Researcher: The target is the regulatory protein RecX from Salinispira pacifica: MARELSQRAKQGSAKDVDRIMEHLHTDHSLAEIKAADFALDFIRSEEGTDCIRRYLFSGTGMQRNYSANYFRRRGMRSLLLQAWEQGAIDEIQAFCR
The starting design is an 85-residue minibinder: NKEKVTYEELREKISKAMDKAMEYVSKRYNIKDEKVLEQLRVILINYVFDKVMDRLSLENVSDNPEEIEALIEEALEEAVEEILA

Predicted complex (target, then binder):
Amino acid sequence: MARELSQRAKQGSAKDVDRIMEHLHTDHSLAEIKAADFALDFIRSEEGTDCIRRYLFSGTGMQRNYSANYFRRRGMRSLLLQAWEQGAIDEIQAFCR
Amino acid sequence: NKEKVTYEELREKISKAMDKAMEYVSKRYNIKDEKVLEQLRVILINYVFDKVMDRLSLENVSDNPEEIEALIEEALEEAVEEILA
């Protein structure tokens, strides 16, 4: 699973991101959630990044959390501030680390 | 086996550990407002969850309850220091 998701993520399409985000669900195992987060880290394209940005503002709580982690790892502070100001993420998600 | 601990199970374990910790946090940091404590509880639970997930192996999600419990305690101490100290 993790290898398969990671190989798909390198292509970076919005559909690849959508597929990854389907795994970020409370009904899924920790291993599945961990594999999805790992796969997100391979998304580098503009199309994929724009898709993750949509989830940052409009995803489920879990999807918003892992989208914030993606952008925080990349230093995207102004985007995270915007998401916090709009109520999409909390202060820790936006500013910690 | 790799997938024995579920999201709900991990979240419940963290919540139970947080019940004990919130008494300490309230006293140590002189936080008395119940609304503030409740908000802080939620924040800390989520942050501890993320820290535990960071430490779990991608190839092997441990199903050893003792190992998971140790990770929770370590993450909880770190989370309190990072958020409150």
């Amino acid at each position: 699973m993790a290898r398969e998701l990671s190989q798909r993520a390198k292509q970076g399409s919005a559909k690849d991101v959508d597929r990854i985000m389907e795994h970020l669900h409370t009904d899924h195992s920790l291993a599945e959630i961990k594999a999805a987060d790992f796969a997100l880290d391979f998304i580098r394209s503009e199309e994929g990044t724009d898709c993750i940005r949509r989830y940052l503002f409009s995803g489920t709580g879990m999807q918003r959390n892992y989208s914030a982690n993606y952008f925080r790892r990349r230093g995207m502070r102004s985007l995270l501030l915007q998401a916090w100001e709009q109520g999409a993420i909390d202060e820790i998600q936006a500013f910690c680390r | 086996n790799k997938e024995k601990v579920t999201y709900e199970e991990l979240r419940e374990k963290i919540s139970k550990a947080m019940d004990k910790a919130m008494e300490y946090v309230s006293k140590r940091y002189n936080i008395k407002d119940e609304k503030v404590l409740e908000q802080l509880r939620v924040i800390l639970i989520n942050y501890v969850f993320d820290k535990v997930m960071d430490r779990l192996s991608l190839e092997n999600v441990s199903d050893n309850p003792e190992e998971i419990e140790a990770l929770i305690e370590e993450a909880l101490e770190e989370a309190v220091e990072e958020i409150l100290a």
How does it sit?

Modeller: Every structure and binding outcome here is predicted, not measured. The binder's V5, in an early loop, and L10, in helix 1, rest on target L30, while its Y7 lies against target T26, I33 and M62. In helix 2, M53 packs on target L30, I33 and K34, and D54 forms a salt bridge with target R97. The following loop sets L58 and V61 against the same target helix as M53. Binder I43, Y47 and I83 gather around target I92.

Researcher: For predicted binding, is L58Q an upgrade or a downgrade?

Modeller: A downgrade. The loop leucine packs against target K34, A35 and F38, and with glutamine no reliable pose emerges. A polar amide probably suits this greasy patch poorly.

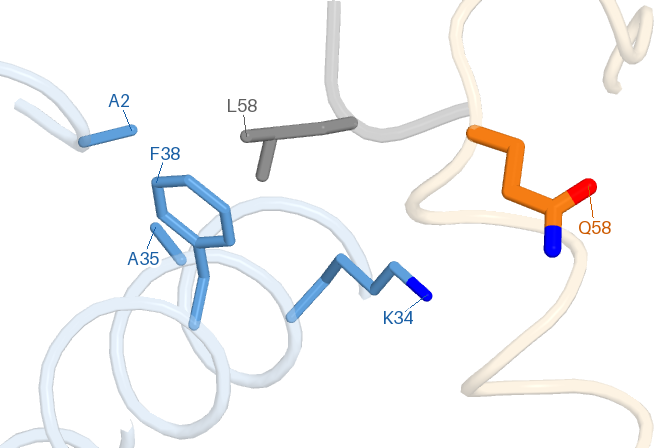
L58Q overlaid on the earlier pose near target K34, A35 and F38, with the old side chain gray, the new orange and target residues blue. In every panel, a dashed line is a polar contact in that particular model; only those that persist from model to model count as bonds in the text.

Researcher: Does I43V improve predicted binding?

Modeller: No, it makes it worse. The helix 2 isoleucine touches target I92, whereas the valine variant cannot be placed confidently. One carbon shorter, valine may fall short of that hydrophobic partner.

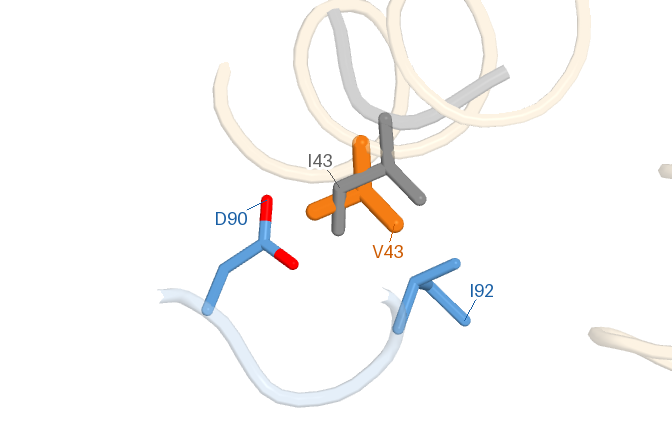
I43V beside target D90 and I92.

Researcher: Are E3L, Y7L and V61I together a predicted upgrade over the parent sequence?

Modeller: No, a downgrade, with no dependable pose. Binder E3 has no steady contact to lose, but Y7 spans target T26, I33 and M62, and V61 meets target A31. Losing the broad ring or crowding the alanine could hurt, though the edits cannot be judged separately.

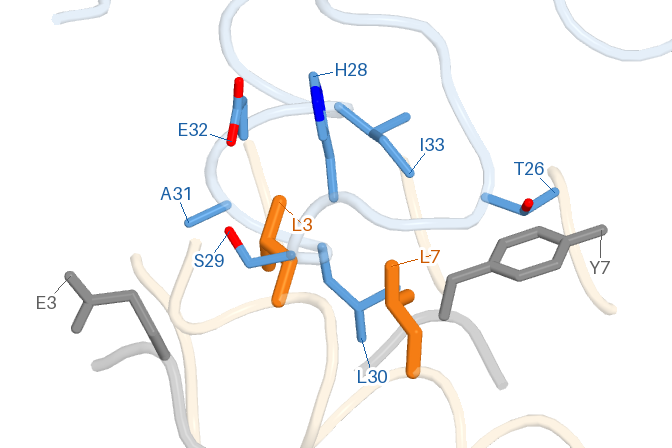
Y7L and E3L overlaid on the earlier pose near target T26, L30 and I33.

Researcher: Does combining D50E, D54S and V61T reduce predicted binding?

Modeller: No, it holds about level, and the parent sequence stays. In helix 2, D50 only grazes target N65 and N69, while the longer glutamate hydrogen-bonds to both. S54 keeps a backbone hydrogen bond to target K34 but gives up the R97 salt bridge. T61 touches target L30 as well as A31. Gains and losses may cancel.

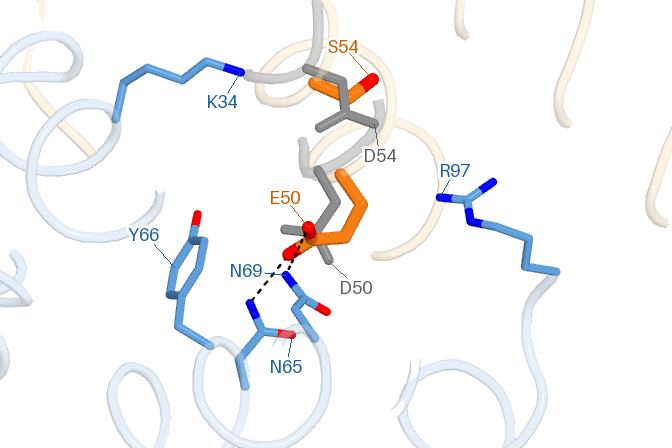
D50E and D54S with target K34, N65, N69 and R97.

Researcher: Is D50N alone expected to be an upgrade or a downgrade?

Modeller: An upgrade, and it is carried forward. The glancing contact becomes a hydrogen bond to target N65, and binder F49 now packs on target Y66. A neutral amide can both donate and accept hydrogen bonds, which may suit the target's asparagine better than a short carboxylate does.

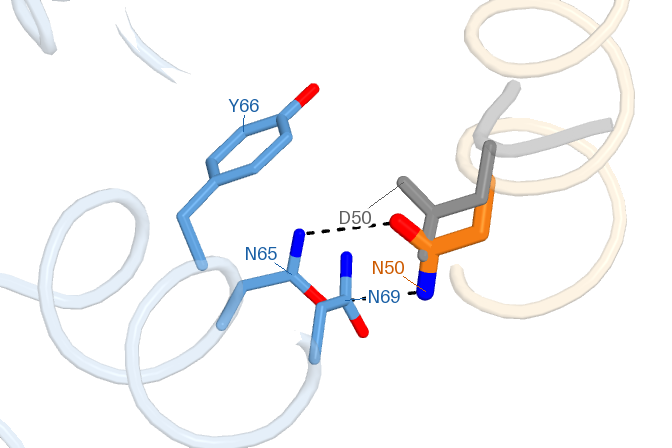
D50N facing target N65, Y66 and N69.

Researcher: Does F49Y improve modelled binding?

Modeller: No, it makes it far worse. The helix 2 phenylalanine lies against target Y66, and adding a hydroxyl leaves no trustworthy pose. The contacts don't explain so large a drop in this parent sequence.

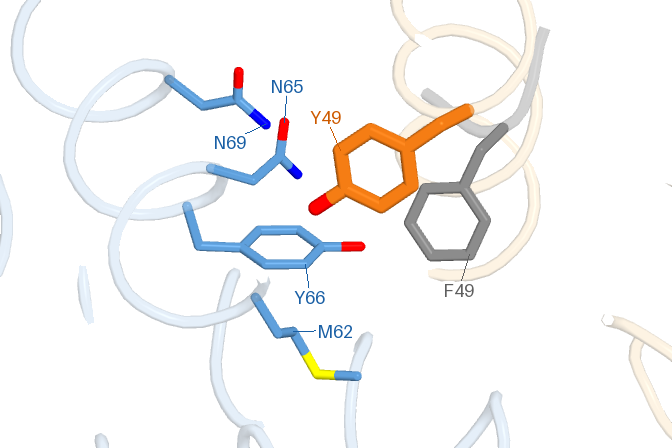
F49Y overlaid on the earlier pose near target M62, N65 and Y66.

Researcher: Are E8K, Q39R and N46T together a predicted upgrade over the parent sequence?

Modeller: Yes, and all three are kept. In helix 1, K8 retains the glutamate's packing on target T26, adding a backbone hydrogen bond there and a salt bridge to D27. In helix 2, Q39 has no steady partner, but arginine pairs with target E91. T46 preserves the asparagine's hydrogen bond to target D90 and also packs on D90, I92 and Q93. Binder Y7 gains a backbone bond to target H28 too. Positive charges facing acidic residues plausibly help, but no single edit can take the credit.

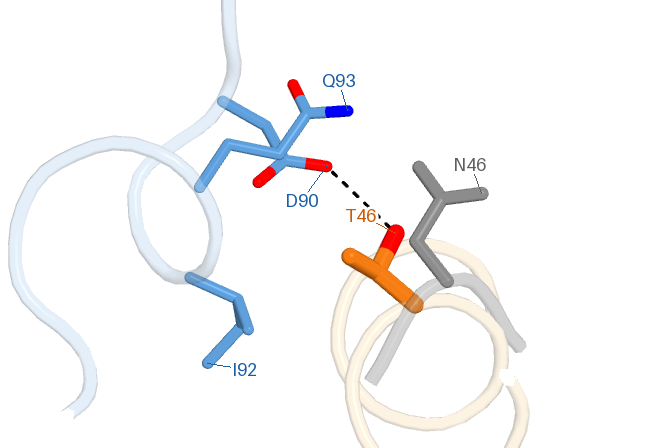
N46T against target D90, I92 and Q93.

Researcher: Does I43L reduce predicted binding?

Modeller: No, it increases it, and joins the parent sequence. Isoleucine touches only target I92, while leucine covers D90, E91 and I92. Elsewhere, binder K51 bonds to the backbone of target R97 and binder L56 meets target K34, though binder T6 loses its packing on target H28. Leucine branches farther from the backbone, so, given the valine result, bulk farther out seems useful here.

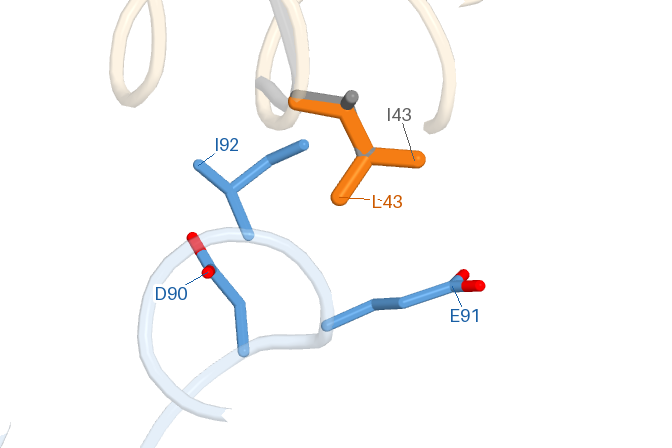
I43L alongside target D90, E91 and I92.

Researcher: For predicted binding, is Y47M an upgrade or a downgrade?

Modeller: A downgrade. The helix 2 tyrosine covers target I92 and C96, but methionine reaches only I92. The new K51 and L56 contacts also go, despite gains around binder T6 and K8. A flexible chain probably cannot replace the ring's broad face.

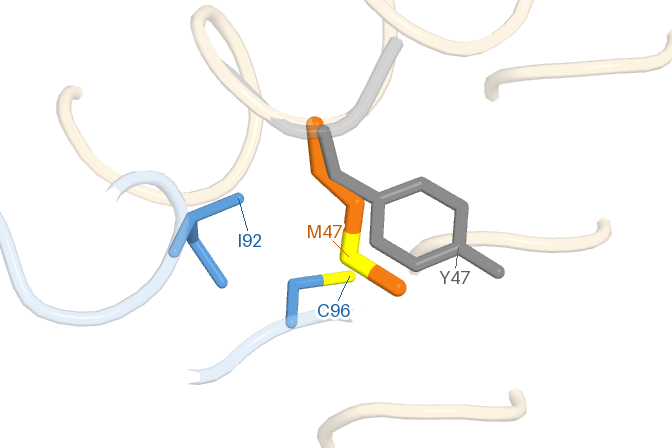
Y47M with target I92 and C96.

Researcher: Does R39G improve predicted binding?

Modeller: No, it makes it far worse, and the pose becomes uncertain. Glycine removes the side chain that pairs with target E91. It also tends to destabilize helices, so the lost salt bridge may be only part of the cost.

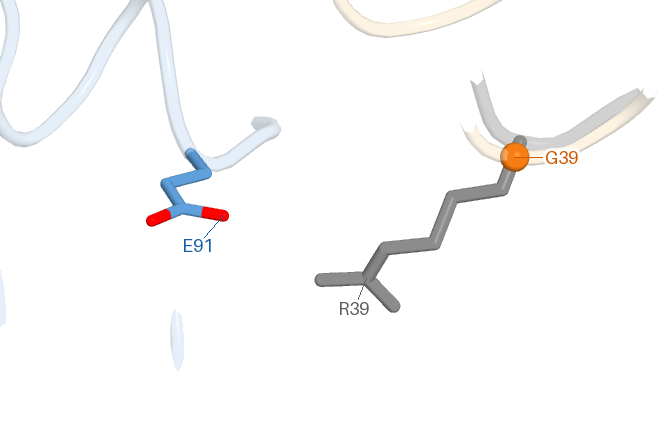
R39G overlaid on the earlier pose near target E91.

Researcher: Is Y47V a predicted upgrade over the parent sequence?

Modeller: No, it is a large downgrade. Like methionine, valine keeps target I92 and loses C96. The K51 bond disappears, and binder T46 no longer packs on target D90 or Q93. The steeper fall with the smaller residue suggests that this position needs size and reach.

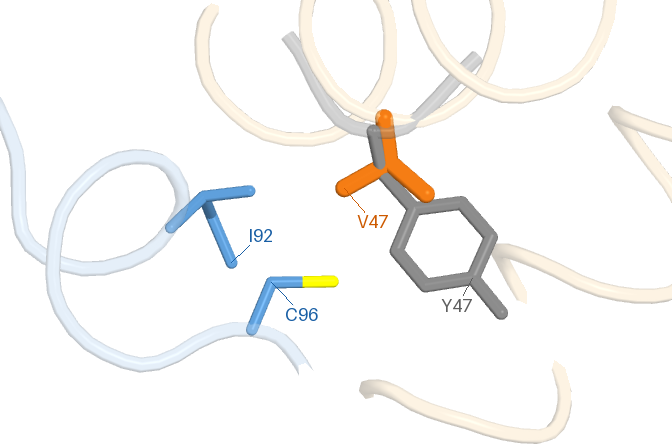
Y47V with target I92 and C96.

Researcher: Does D54N reduce predicted binding?

Modeller: Yes, it does. In this parent sequence, the helix 2 aspartate makes a backbone hydrogen bond to target K34 but sits near the like-charged target D37. Asparagine removes that repulsion yet only brushes K34, and the K51 and L56 contacts vanish. Staying seated against K34 may matter more than the charge, which fits the tolerated serine keeping that bond, albeit alongside other edits.

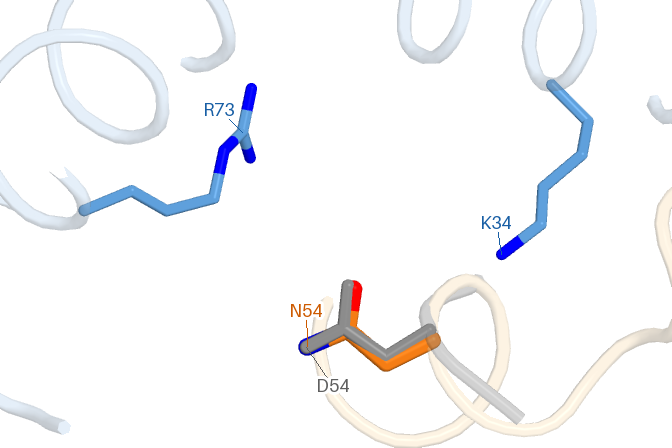
D54N near target K34 and R73.

Researcher: Is T6D expected to be an upgrade or a downgrade?

Modeller: A large downgrade, with no convincing pose. This loop threonine only skims target H28, S29 and L30, so lost contacts explain little. Aspartate might be repelled by nearby target D27, or disturb the backbone pairing beside it.

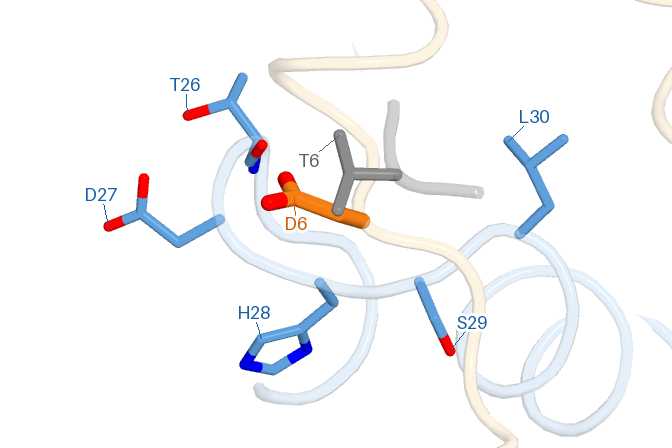
T6D overlaid on the earlier pose near target D27, H28, S29 and L30.

Researcher: Does F49Y improve predicted binding in the present parent sequence?

Modeller: Yes, and it is carried forward. The ring still packs on target Y66, and the tyrosine now hydrogen-bonds to it too. The same edit fared far worse before E8K, Q39R, N46T and I43L were present. Perhaps they settle the binder into a pose that accommodates the hydroxyl.

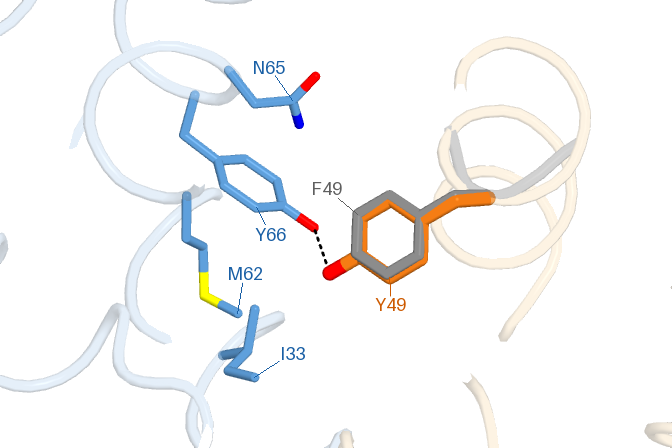
F49Y among target I33, M62, N65 and Y66.

Researcher: Is Y49S a predicted upgrade over the parent sequence?

Modeller: No, it's a sideways move, so tyrosine stays. Serine loses both interactions with target Y66, and the K8 salt bridge and L56 packing go as well. Meanwhile binder T6 settles against target D27 and H28, and binder Y7 gains a backbone bond to target T26. These may compensate, so the ring at 49 appears dispensable here.

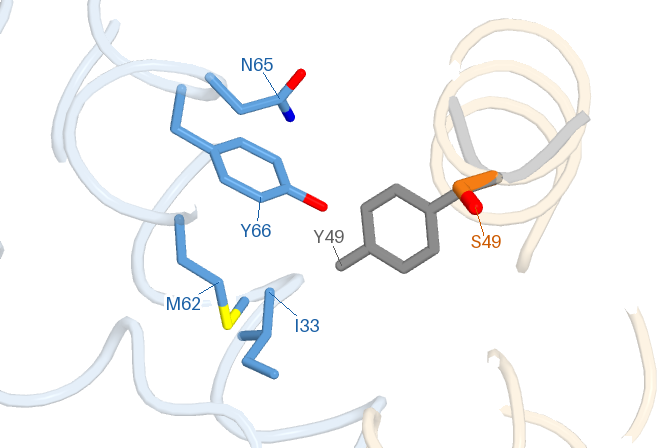
Y49S among target I33, M62, N65 and Y66.

Researcher: Does Y7F reduce predicted binding?

Modeller: No, it holds, and the parent sequence is unchanged. Phenylalanine keeps the packing on target T26, I33 and M62 and the backbone bond to H28. The hydroxyl seems to add little.

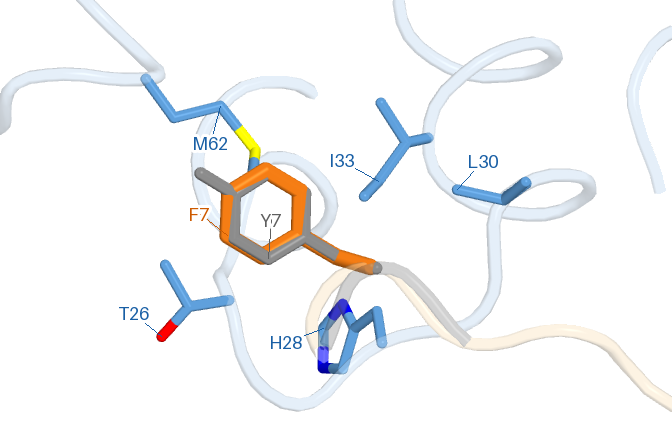
Y7F against target T26, H28, I33 and M62.

Researcher: Which design is best overall?

Modeller: The one carrying E8K, Q39R, I43L, N46T, F49Y and D50N, with a confident interface and far better predicted binding than the start: NKEKVTYKELREKISKAMDKAMEYVSKRYNIKDEKVLERLRVLLITYVYNKVMDRLSLENVSDNPEEIEALIEEALEEAVEEILA

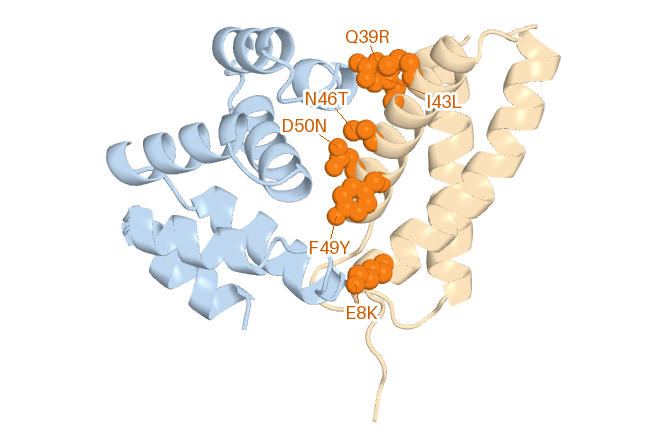
The final complex, with the target pale blue, the binder pale orange and the changed side chains as orange spheres.

Researcher: What does this target want from a binder?

Modeller: The predictions favor hydrophobic cover on two patches. Around target L30 to F38, that comes from binder V5, L10, M53, L58 and V61, plus an aromatic ring at 7. Around target I92, it comes from leucine at 43 and tyrosine at 47, supported by I83.

They also favor, as a group, lysine at 8 and arginine at 39 facing target D27 and E91, with threonine at 46 against D90. Asparagine at 50 suits target N65, while the value of tyrosine at 49 depends on the surrounding sequence.

They argue against shrinking binder positions 43 or 47, and against glutamine at 58, glycine at 39, aspartate at 6 and asparagine at 54.